# Antibody Fv designs against a Limnohabitans copper-binding protein

The target is a copper-binding protein from unclassified Limnohabitans, possibly a single domain of it.

Target sequence: MVKFLKPMLSVLVLCGGLSCGMTGMAQTAPQTPQTRSSAAAFTEAEVKKVDLSTGKVTLRHGEIKSLDMPPMTMVFTVKDKSLLQGVVAGDQVRFVVVSENGKLVITELVK

Starting Fv, with heavy chain (HC) and light chain (LC) each numbered sequentially: VH: QVQLQQSGADLVRPGASVKLSCTASGFDIKDYWLHWVKQRPEQGLEWIGRIDPWKGNTKYAPKFQDKATLTADTSSNTAYLQLSSLTSEDTAVYYCGRHYDESSWGQGTTLTVSS VL: DIVMTQSQKLMSTSVGDRVSITCKASQIVSVFLAWYQQKPGQSPKPLIYLASNRNTGVPDRFTGSGSGTDFTLTINNVQSDDLADYFCLQMHKSPYTFGAGTKLELK

A model of the two together, with the target as the first chain:
């Protein structure tokens, strides 16, 4: 039957056998893999300082592979100041930083 | 207020070693990389290396690998640059600086190597 | 080593002018570019980090732009206090390297 029963592509199929295909059940959860790919963009950090008025946060962060940036403490600007609501020095957070128009901005920051 | 206070000017003989200091106030050096920079009028600014005092790791520019040793004492909030086997080429002003963002540099230490 | 080129060593300007100082990297440095100001007898003063962010206390008339290899420091409404040497520094790949500087002077 159709390999489209899901994917699977990878998920499955060694199967020459029919029963194998069904095991792949597609319960693959495509959303799960996609979630993990999105989560791979997160970086762990400790909050050292928050400046809500300027939308800046100082993070002692782990490696940011997408930017070839090693672990260090750096000040980042958030895209939306609401990301800093309830964030205080000492918090352990995960964040996403991207380059937008040649500027680094934090687009997600969660406890 | 973030400040870096460097040791005073020094006059030394060729072949000697010297240890320059950089004491931080207003922040804990454990949290930041600290950089050392050499300045000569005709040679401009040269990056010597940096230290991460929390982990004690260092990186050096290749030309300073055998000349400079960076250390830090987190209990005194002080970083050090040791220069060995001094020659007249080591006559310069030396700066320490906190990494990159919101950074501050020390006032500089003038080193004169003269026979 | 990444070479940072500031093609103008000396720029003459007048108070009130707009000046653009350029810095070009020999390899991609993304946004890991800083600008410093230095006056005679003084230590370098930080102006811009991450290519476009002003350090605390730096007037709005200083702006940084660019990413990758081509960077610009723009000074709007030049004041006499802005007469100094200006250096770029890349901190993307070790060894970190400075431009040779651009001196800004009055006509």
């Amino acid at each position: 039957m159709v390999k489209f029963l899901k994917p699977m592509l990878s998920v499955l199929v060694l199967c020459g056998g029919l029963s194998c295909g069904m095991t792949g059940m597609a319960q693959t959860a495509p959303q799960t893999p996609q979630t993990r790919s999105s989560a791979a963009a997160f970086t762990e950090a400790e909050v050292k300082k928050v400046d809500l008025s300027t939308g800046k946060v100082t993070l002692r962060h782990g490696e940011i592979k997408s930017l070839d940036m090693p672990p260090m403490t750096m000040v980042f600007t958030v895209k939306d100041k609401s990301l800093l609501q309830g964030v205080v020095a000492g918090d352990q957070v995960r964040f996403v930083v991207v380059s937008e128009n040649g500027k680094l901005v934090i687009t997600e920051l969660v406890k | 207020q973030v400040q870096l206070q460097q040791s005073g000017a020094d006059l030394v003989r060729p072949g000697a070693s010297v240890k320059l200091s950089c004491t931080a106030s207003g922040f804990d050096i454990k949290d930041y990389w600290l950089h050392w920079v050499k300045q000569r009028p005709e040679q401009g600014l040269e990056w010597i290396g940096r230290i991460d005092p929390w982990k004690g790791n260092t990186k050096y520019a290749p030309k300073f690998q055998d000349k400079a040793t960076l250390t830090a004492d987190t209990s005194s909030n002080t970083a050090y640059l040791q220069l060995s086997s001094l020659t007249s080429e080591d006559t310069a002003v030396y700066y320490c600086g906190r990494h990159y963002d919101e950074s501050s540099w020390g006032q500089g230490t003038t080193l004169t190597v003269s026979s | 080593d990444i070479v940072m080129t500031q093609s103008q060593k000396l720029m003459s300007t007048s108070v009130g002018d707009r000046v653009s100082i350029t810095c070009k990297a020999s390899q991609i440095v993304s946004v890991f570019l800083a600008w410093y100001q230095q006056k005679p007898g003084q230590s370098p003063k930080p102006l811009i980090y991450l290519a476009s962010n002003r350090n605390t206390g730096v007037p709005d008339r200083f702006t940084g732009s660019g990413s990758g290899t081509d960077f610009t420091l723009t000074i709007n409404n030049v004041q006499s206090d802005d007469l100094a040497d200006y250096f770029c520094l890349q901190m993307h790949k070790s060894p970190y390297t400075f431009g040779a500087g651009t001196k800004l002077e009055l006509k």

All structures and outcomes here are computed, with each effect judged by comparing predicted complexes rather than by measurement.

## Design 1

The edits are D to L at HC position 52 and N to Q at LC position 55. Predicted affinity is higher than for the starting design. Neither original residue holds a steady contact. In CDR-H2, L52 now grazes target P71, a plausible partner for a nonpolar side chain, while Q55 in CDR-L2 stays uninvolved. The binder also shifts, giving up some packing but bringing HC D31 against target R60 and forming a backbone hydrogen bond between LC S52 and target K103. Neither edit can be credited alone, and both enter the new parent.

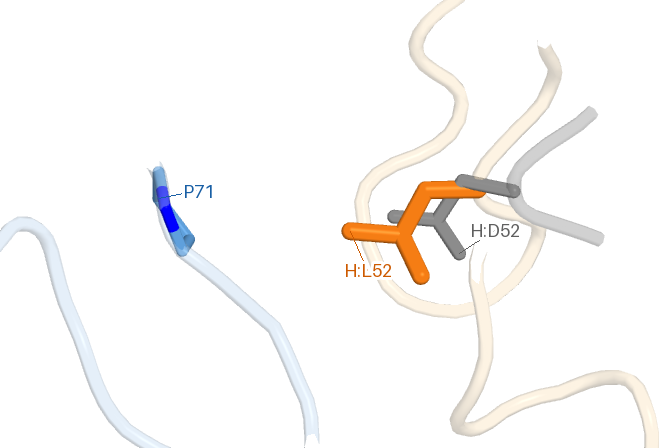
HC D to L at position 52 beside target P71, with the old side chain gray, the new one orange and target residues blue. Here and below, any dashes link polar atoms that lie close in one sampled model; some don't hold up in repeat predictions, and the text doesn't count them.

## Design 2

HC position 54 goes from W to Y, and LC position 50 from L to F. Predicted affinity is much lower. Y54 still rests against target R60, and F50 extends the CDR-L2 contact from target M74 to M69 and L104. However, the HC D31 packing and LC S52 hydrogen bond just gained disappear, as does contact between LC H92 and target D68. The bulkier F50 may displace its neighbors, though the smaller ring at HC 54 could also be responsible. The parent stays.

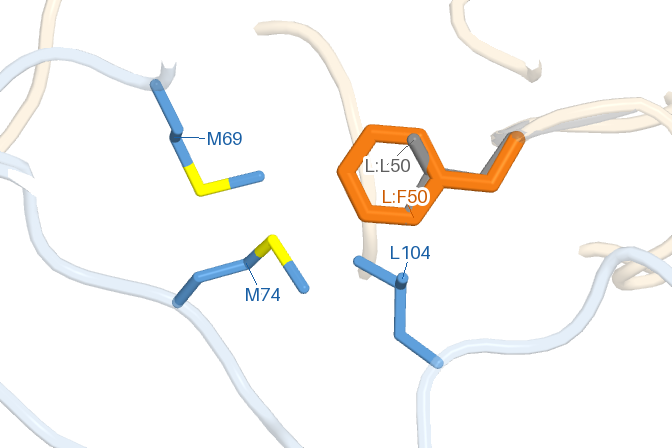
LC L to F at position 50 among target M69, M74 and L104, with the old binder laid onto the new pose.

## Design 3

Y to S at HC position 100, together with Y to E at LC position 49, leaves predicted affinity far lower. In CDR-H3, Y100 lies against target M72 and M74, whereas serine only brushes T73 and M74. Framework residue LC 49 loses its faint contact with target V75, and the pose moves. Aromatic rings suit methionine, so removing Y100 is a likely cost, although the edits are not separated. Both are dropped.

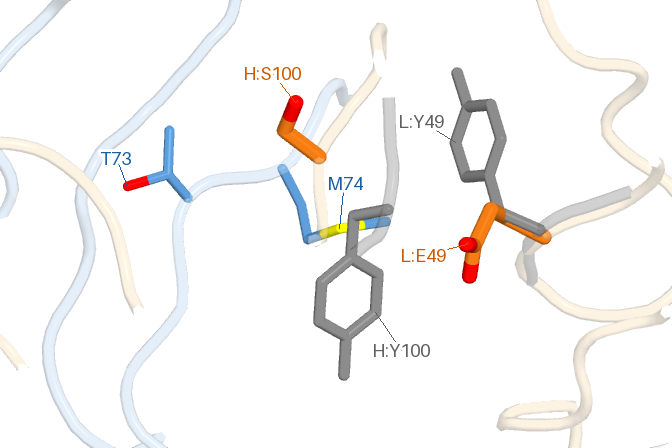
HC Y to S at position 100 and LC Y to E at position 49, with target T73 and M74 and the old binder laid onto the new pose.

## Design 4

With F to E at LC position 32, predicted affinity is lower. This CDR-L1 ring sits against target L67 and M69. Glutamate only skims those residues and D68, and the binder shifts. Losing hydrophobic contact while placing a negative charge near an aspartate probably explains the decline. F32 is retained.

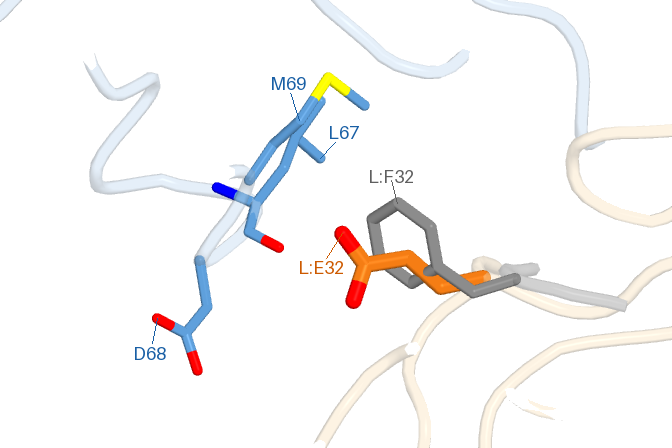
LC F to E at position 32 next to target L67, D68 and M69.

## Design 5

The edit is K to E at HC position 30, and predicted affinity is higher. The CDR-H1 lysine has no lasting contact, while glutamate just reaches target R60. No new salt bridge appears, so the benefit may come from a better charge match with the target's basic K48 and R60. This becomes the parent.

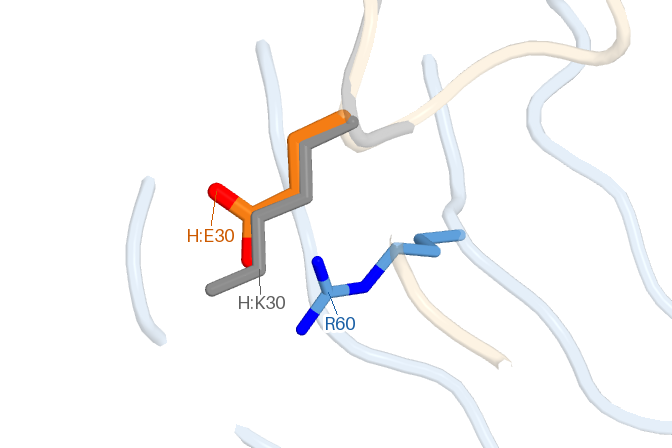
HC K to E at position 30 near target R60.

## Design 6

Predicted affinity is much lower after L to H at HC position 52. Leucine lightly contacts target P71, whereas histidine lightly contacts R60. Neighboring HC W54 and K55 both lose P71, and HC D31 loses its packing against R60, although LC V31 gains target L104. The polar ring seems to unsettle how CDR-H2 fits around the proline. L52 remains.

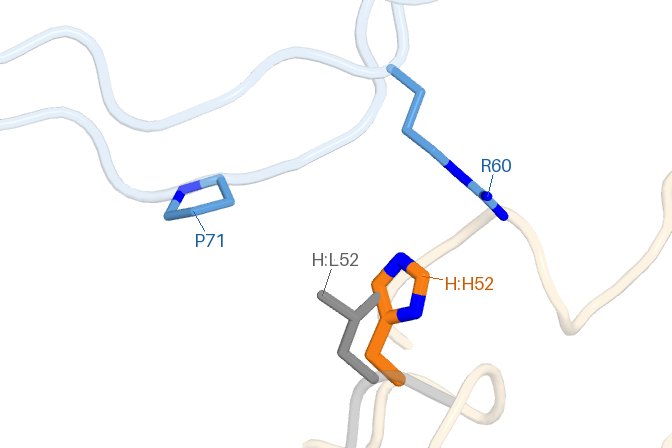
HC L to H at position 52 with target R60 and P71.

## Design 7

K to R at HC position 55 leaves predicted affinity essentially unchanged. Both long, basic side chains lie against target P71, suggesting that either can supply this CDR-H2 contact. The parent keeps lysine.

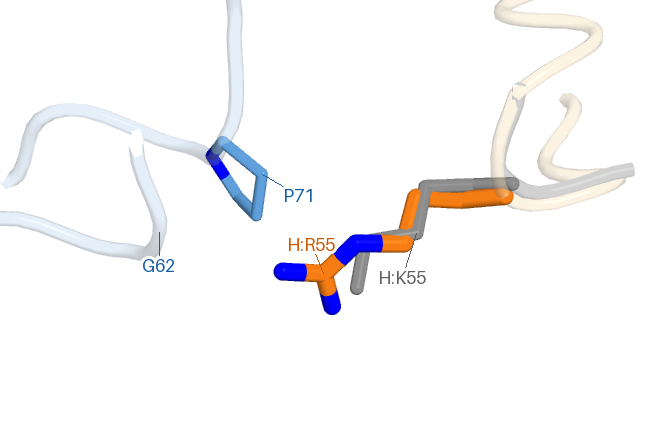
HC K to R at position 55 beside target G62 and P71.

## Design 8

The edits are Y to I at HC position 32 and Y to L at HC position 100. Predicted affinity is far lower. In the parent, Y32 meets target T73 and Y100 covers M72 and M74. The variant has no reliable modelled placement, so its contacts cannot be read. Hydrophobicity alone may not replace flat rings along this strand, but the loss cannot be assigned to one position. Both tyrosines stay.

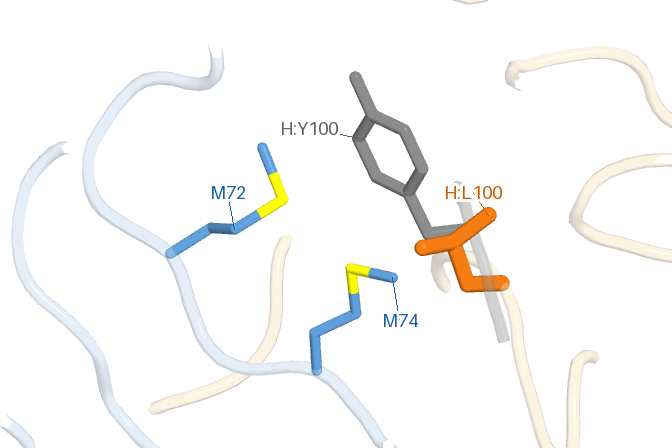
HC Y to L at position 100 with target M72 and M74.

## Design 9

Combining L to E at HC position 52 with L to R at LC position 50 gives much lower predicted affinity. The parent's leucines face nonpolar groups: target P71 for HC L52, and M69 and M74 for LC L50. Charges would plausibly suit these surfaces poorly, but the modelled complex is too uncertain to confirm that. Neither edit is kept.

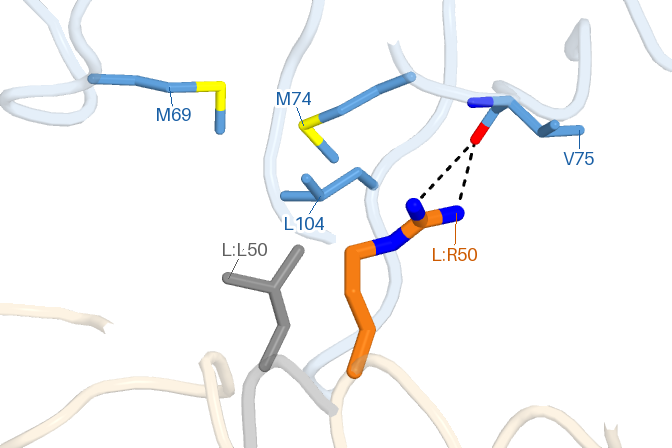
LC L to R at position 50 with target M69, M74, V75 and L104.

## Design 10

HC position 58 changes from T to I, and LC position 31 from V to I. Predicted affinity comes out higher. HC 58, in CDR-H2, has no steady contact in either form. In CDR-L1, the longer I31 reaches target L104, which valine misses in the parent. That hydrophobic contact is a reasonable explanation, though no variant isolates it. Both edits carry forward.

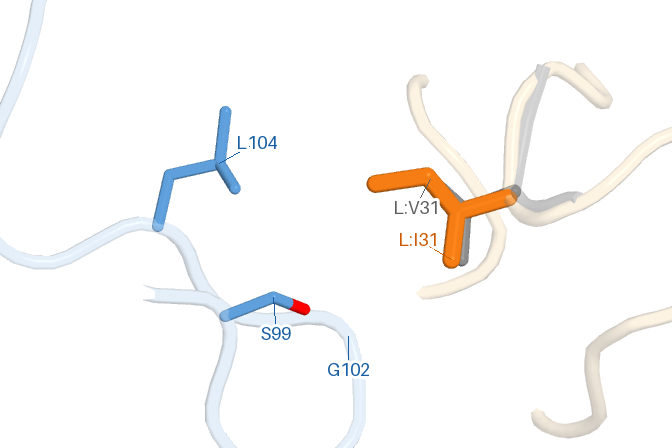
LC V to I at position 31 near target S99, G102 and L104.

## Design 11

Y to L at LC position 96 yields higher predicted affinity. Neither side chain at this CDR-L3 position makes steady contact with the target, so the contacts do not explain the gain. An indirect effect on loop shape or HC–LC packing is possible. The edit joins the parent.

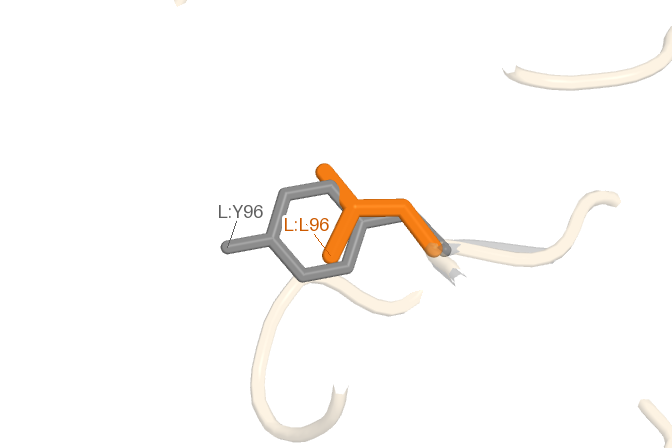
LC Y to L at position 96, with no target residue close enough to be drawn.

## Design 12

For D to V at HC position 101 with F to Y at LC position 32, predicted affinity is lower. In CDR-H3, valine keeps contact with target M74 and V75 but cannot make the aspartate's hydrogen bond to the V75 backbone. LC Y32 trades packing against target M69 for a hydrogen bond to the L67 backbone. The binder moves, separating LC I31 from target L104 and LC S52 from K103, and breaking the salt bridge between LC K93 and target D68. Either edit could be responsible, and both are discarded.

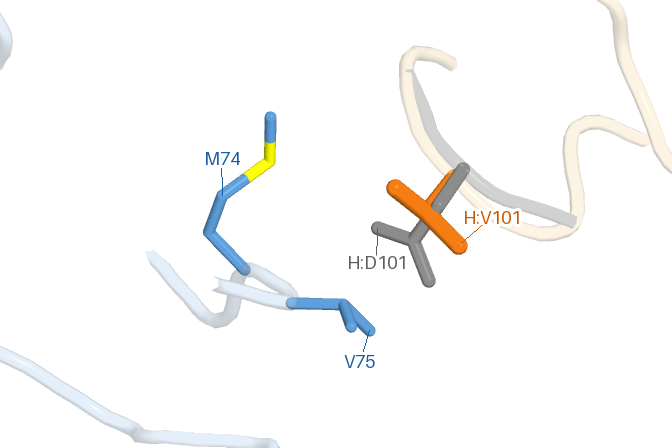
HC D to V at position 101 with target M74 and V75, the old binder laid onto the new pose.

## Design 13

The edit is H to N at LC position 92, and predicted affinity is about the same. The CDR-L3 histidine touches target D68, while asparagine makes no steady contact. LC I31 also loses target L104, suggesting that neither contact is essential here. The parent is unchanged.

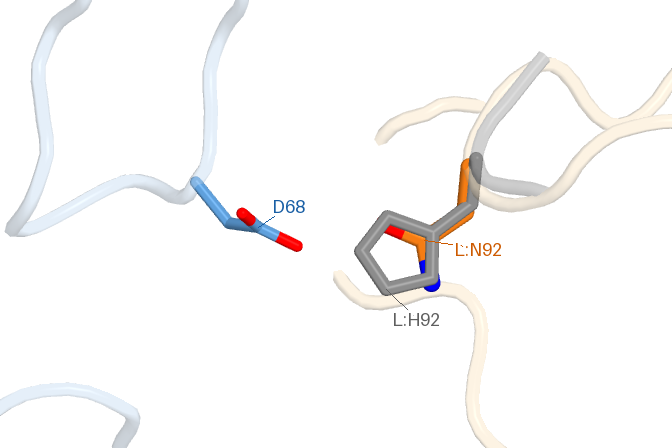
LC H to N at position 92 near target D68.

## Design 14

D to E at HC position 31 results in lower predicted affinity. Glutamate preserves this CDR-H1 residue's salt bridges with target K48 and R60 and its backbone hydrogen bond to T73, but no longer packs against R60. HC W54 loses target H61 and LC K93 loses its salt bridge, while LC F32 gains target L67. Length appears to matter as well as charge, so D31 stays.

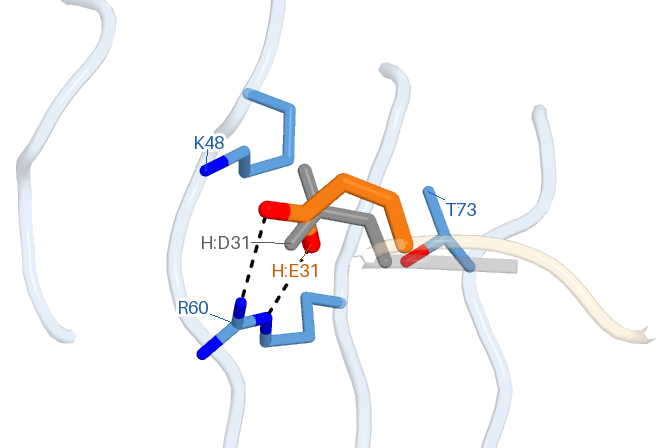
HC D to E at position 31 with target K48, R60 and T73.

## Design 15

Predicted affinity holds roughly level with H to R at LC position 92. Arginine replaces the histidine's packing against target D68 with a salt bridge, but LC K93 loses its own bridge to that residue. One charge pair apparently just substitutes for another. H92 is kept.

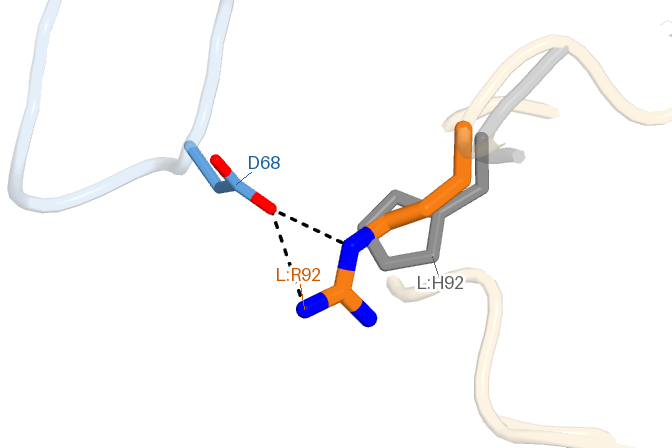
LC H to R at position 92 beside target D68.

## Design 16

The edits are D to R at HC position 31 and W to F at HC position 33. Predicted affinity is much lower. In the parent, D31 pairs with target K48 and R60, while W33 lies against M72 and hydrogen-bonds to the P71 backbone. Arginine would face like charges, and phenylalanine lacks the indole NH donor. Both explanations are inferences, since the variant has no dependable modelled pose. The parent stands.

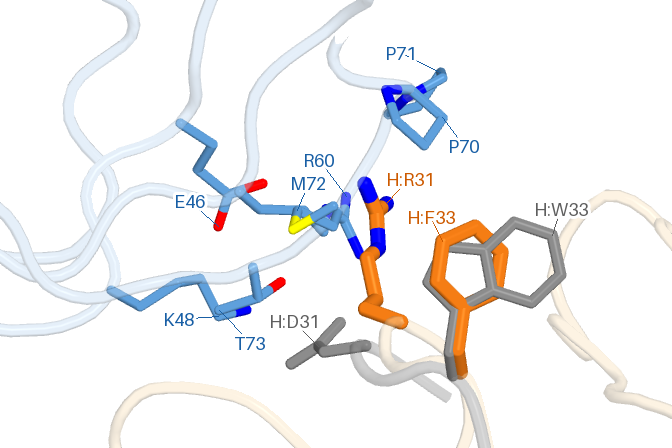
HC D to R at position 31 and W to F at position 33 near target K48, R60, P71 and M72, with the variant laid onto the earlier design's pose.

## What the predictions favor

Design 11 is the best overall, with a confidently modelled interface and much higher predicted affinity than the start. Its HC carries K to E at position 30, D to L at 52 and T to I at 58. Its LC carries V to I at position 31, N to Q at 55 and Y to L at 96.

Final sequence: VH: QVQLQQSGADLVRPGASVKLSCTASGFDIEDYWLHWVKQRPEQGLEWIGRILPWKGNIKYAPKFQDKATLTADTSSNTAYLQLSSLTSEDTAVYYCGRHYDESSWGQGTTLTVSS VL: DIVMTQSQKLMSTSVGDRVSITCKASQIVSIFLAWYQQKPGQSPKPLIYLASNRQTGVPDRFTGSGSGTDFTLTINNVQSDDLADYFCLQMHKSPLTFGAGTKLELK

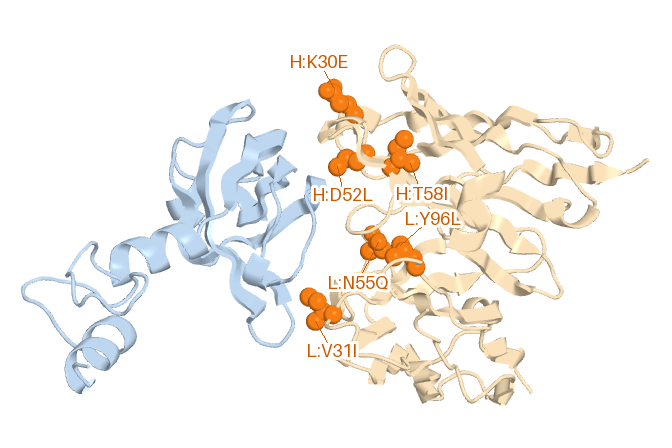
The whole final complex, with the target pale blue, the binder pale orange and side chains that differ from the start as orange spheres.

At target K48 and R60, the predictions favor acidic partners: the short aspartate at HC 31, supported by glutamate at HC 30. Around target P71, they favor leucine at HC 52, tryptophan at HC 54 and either lysine or arginine at HC 55.

Along target P71 to V75, the preferred designs keep aromatic HC Y32, W33 and Y100, with W33 and HC D101 hydrogen-bonding to the target backbone. The nonpolar surface of target M69, M74 and L104 is best matched by LC F32, L50 and I31. Much of this evidence comes from paired edits, so individual contributions are uncertain. LC S52 and K93 add polar contacts with target K103 and D68, while LC 92 tolerates histidine, asparagine or arginine.

The predictions argue against charges facing the nonpolar surfaces, histidine at HC 52, removing the central aromatic rings, and lengthening HC 31 or reversing its charge. They also give little reason to add a contact that displaces an existing one.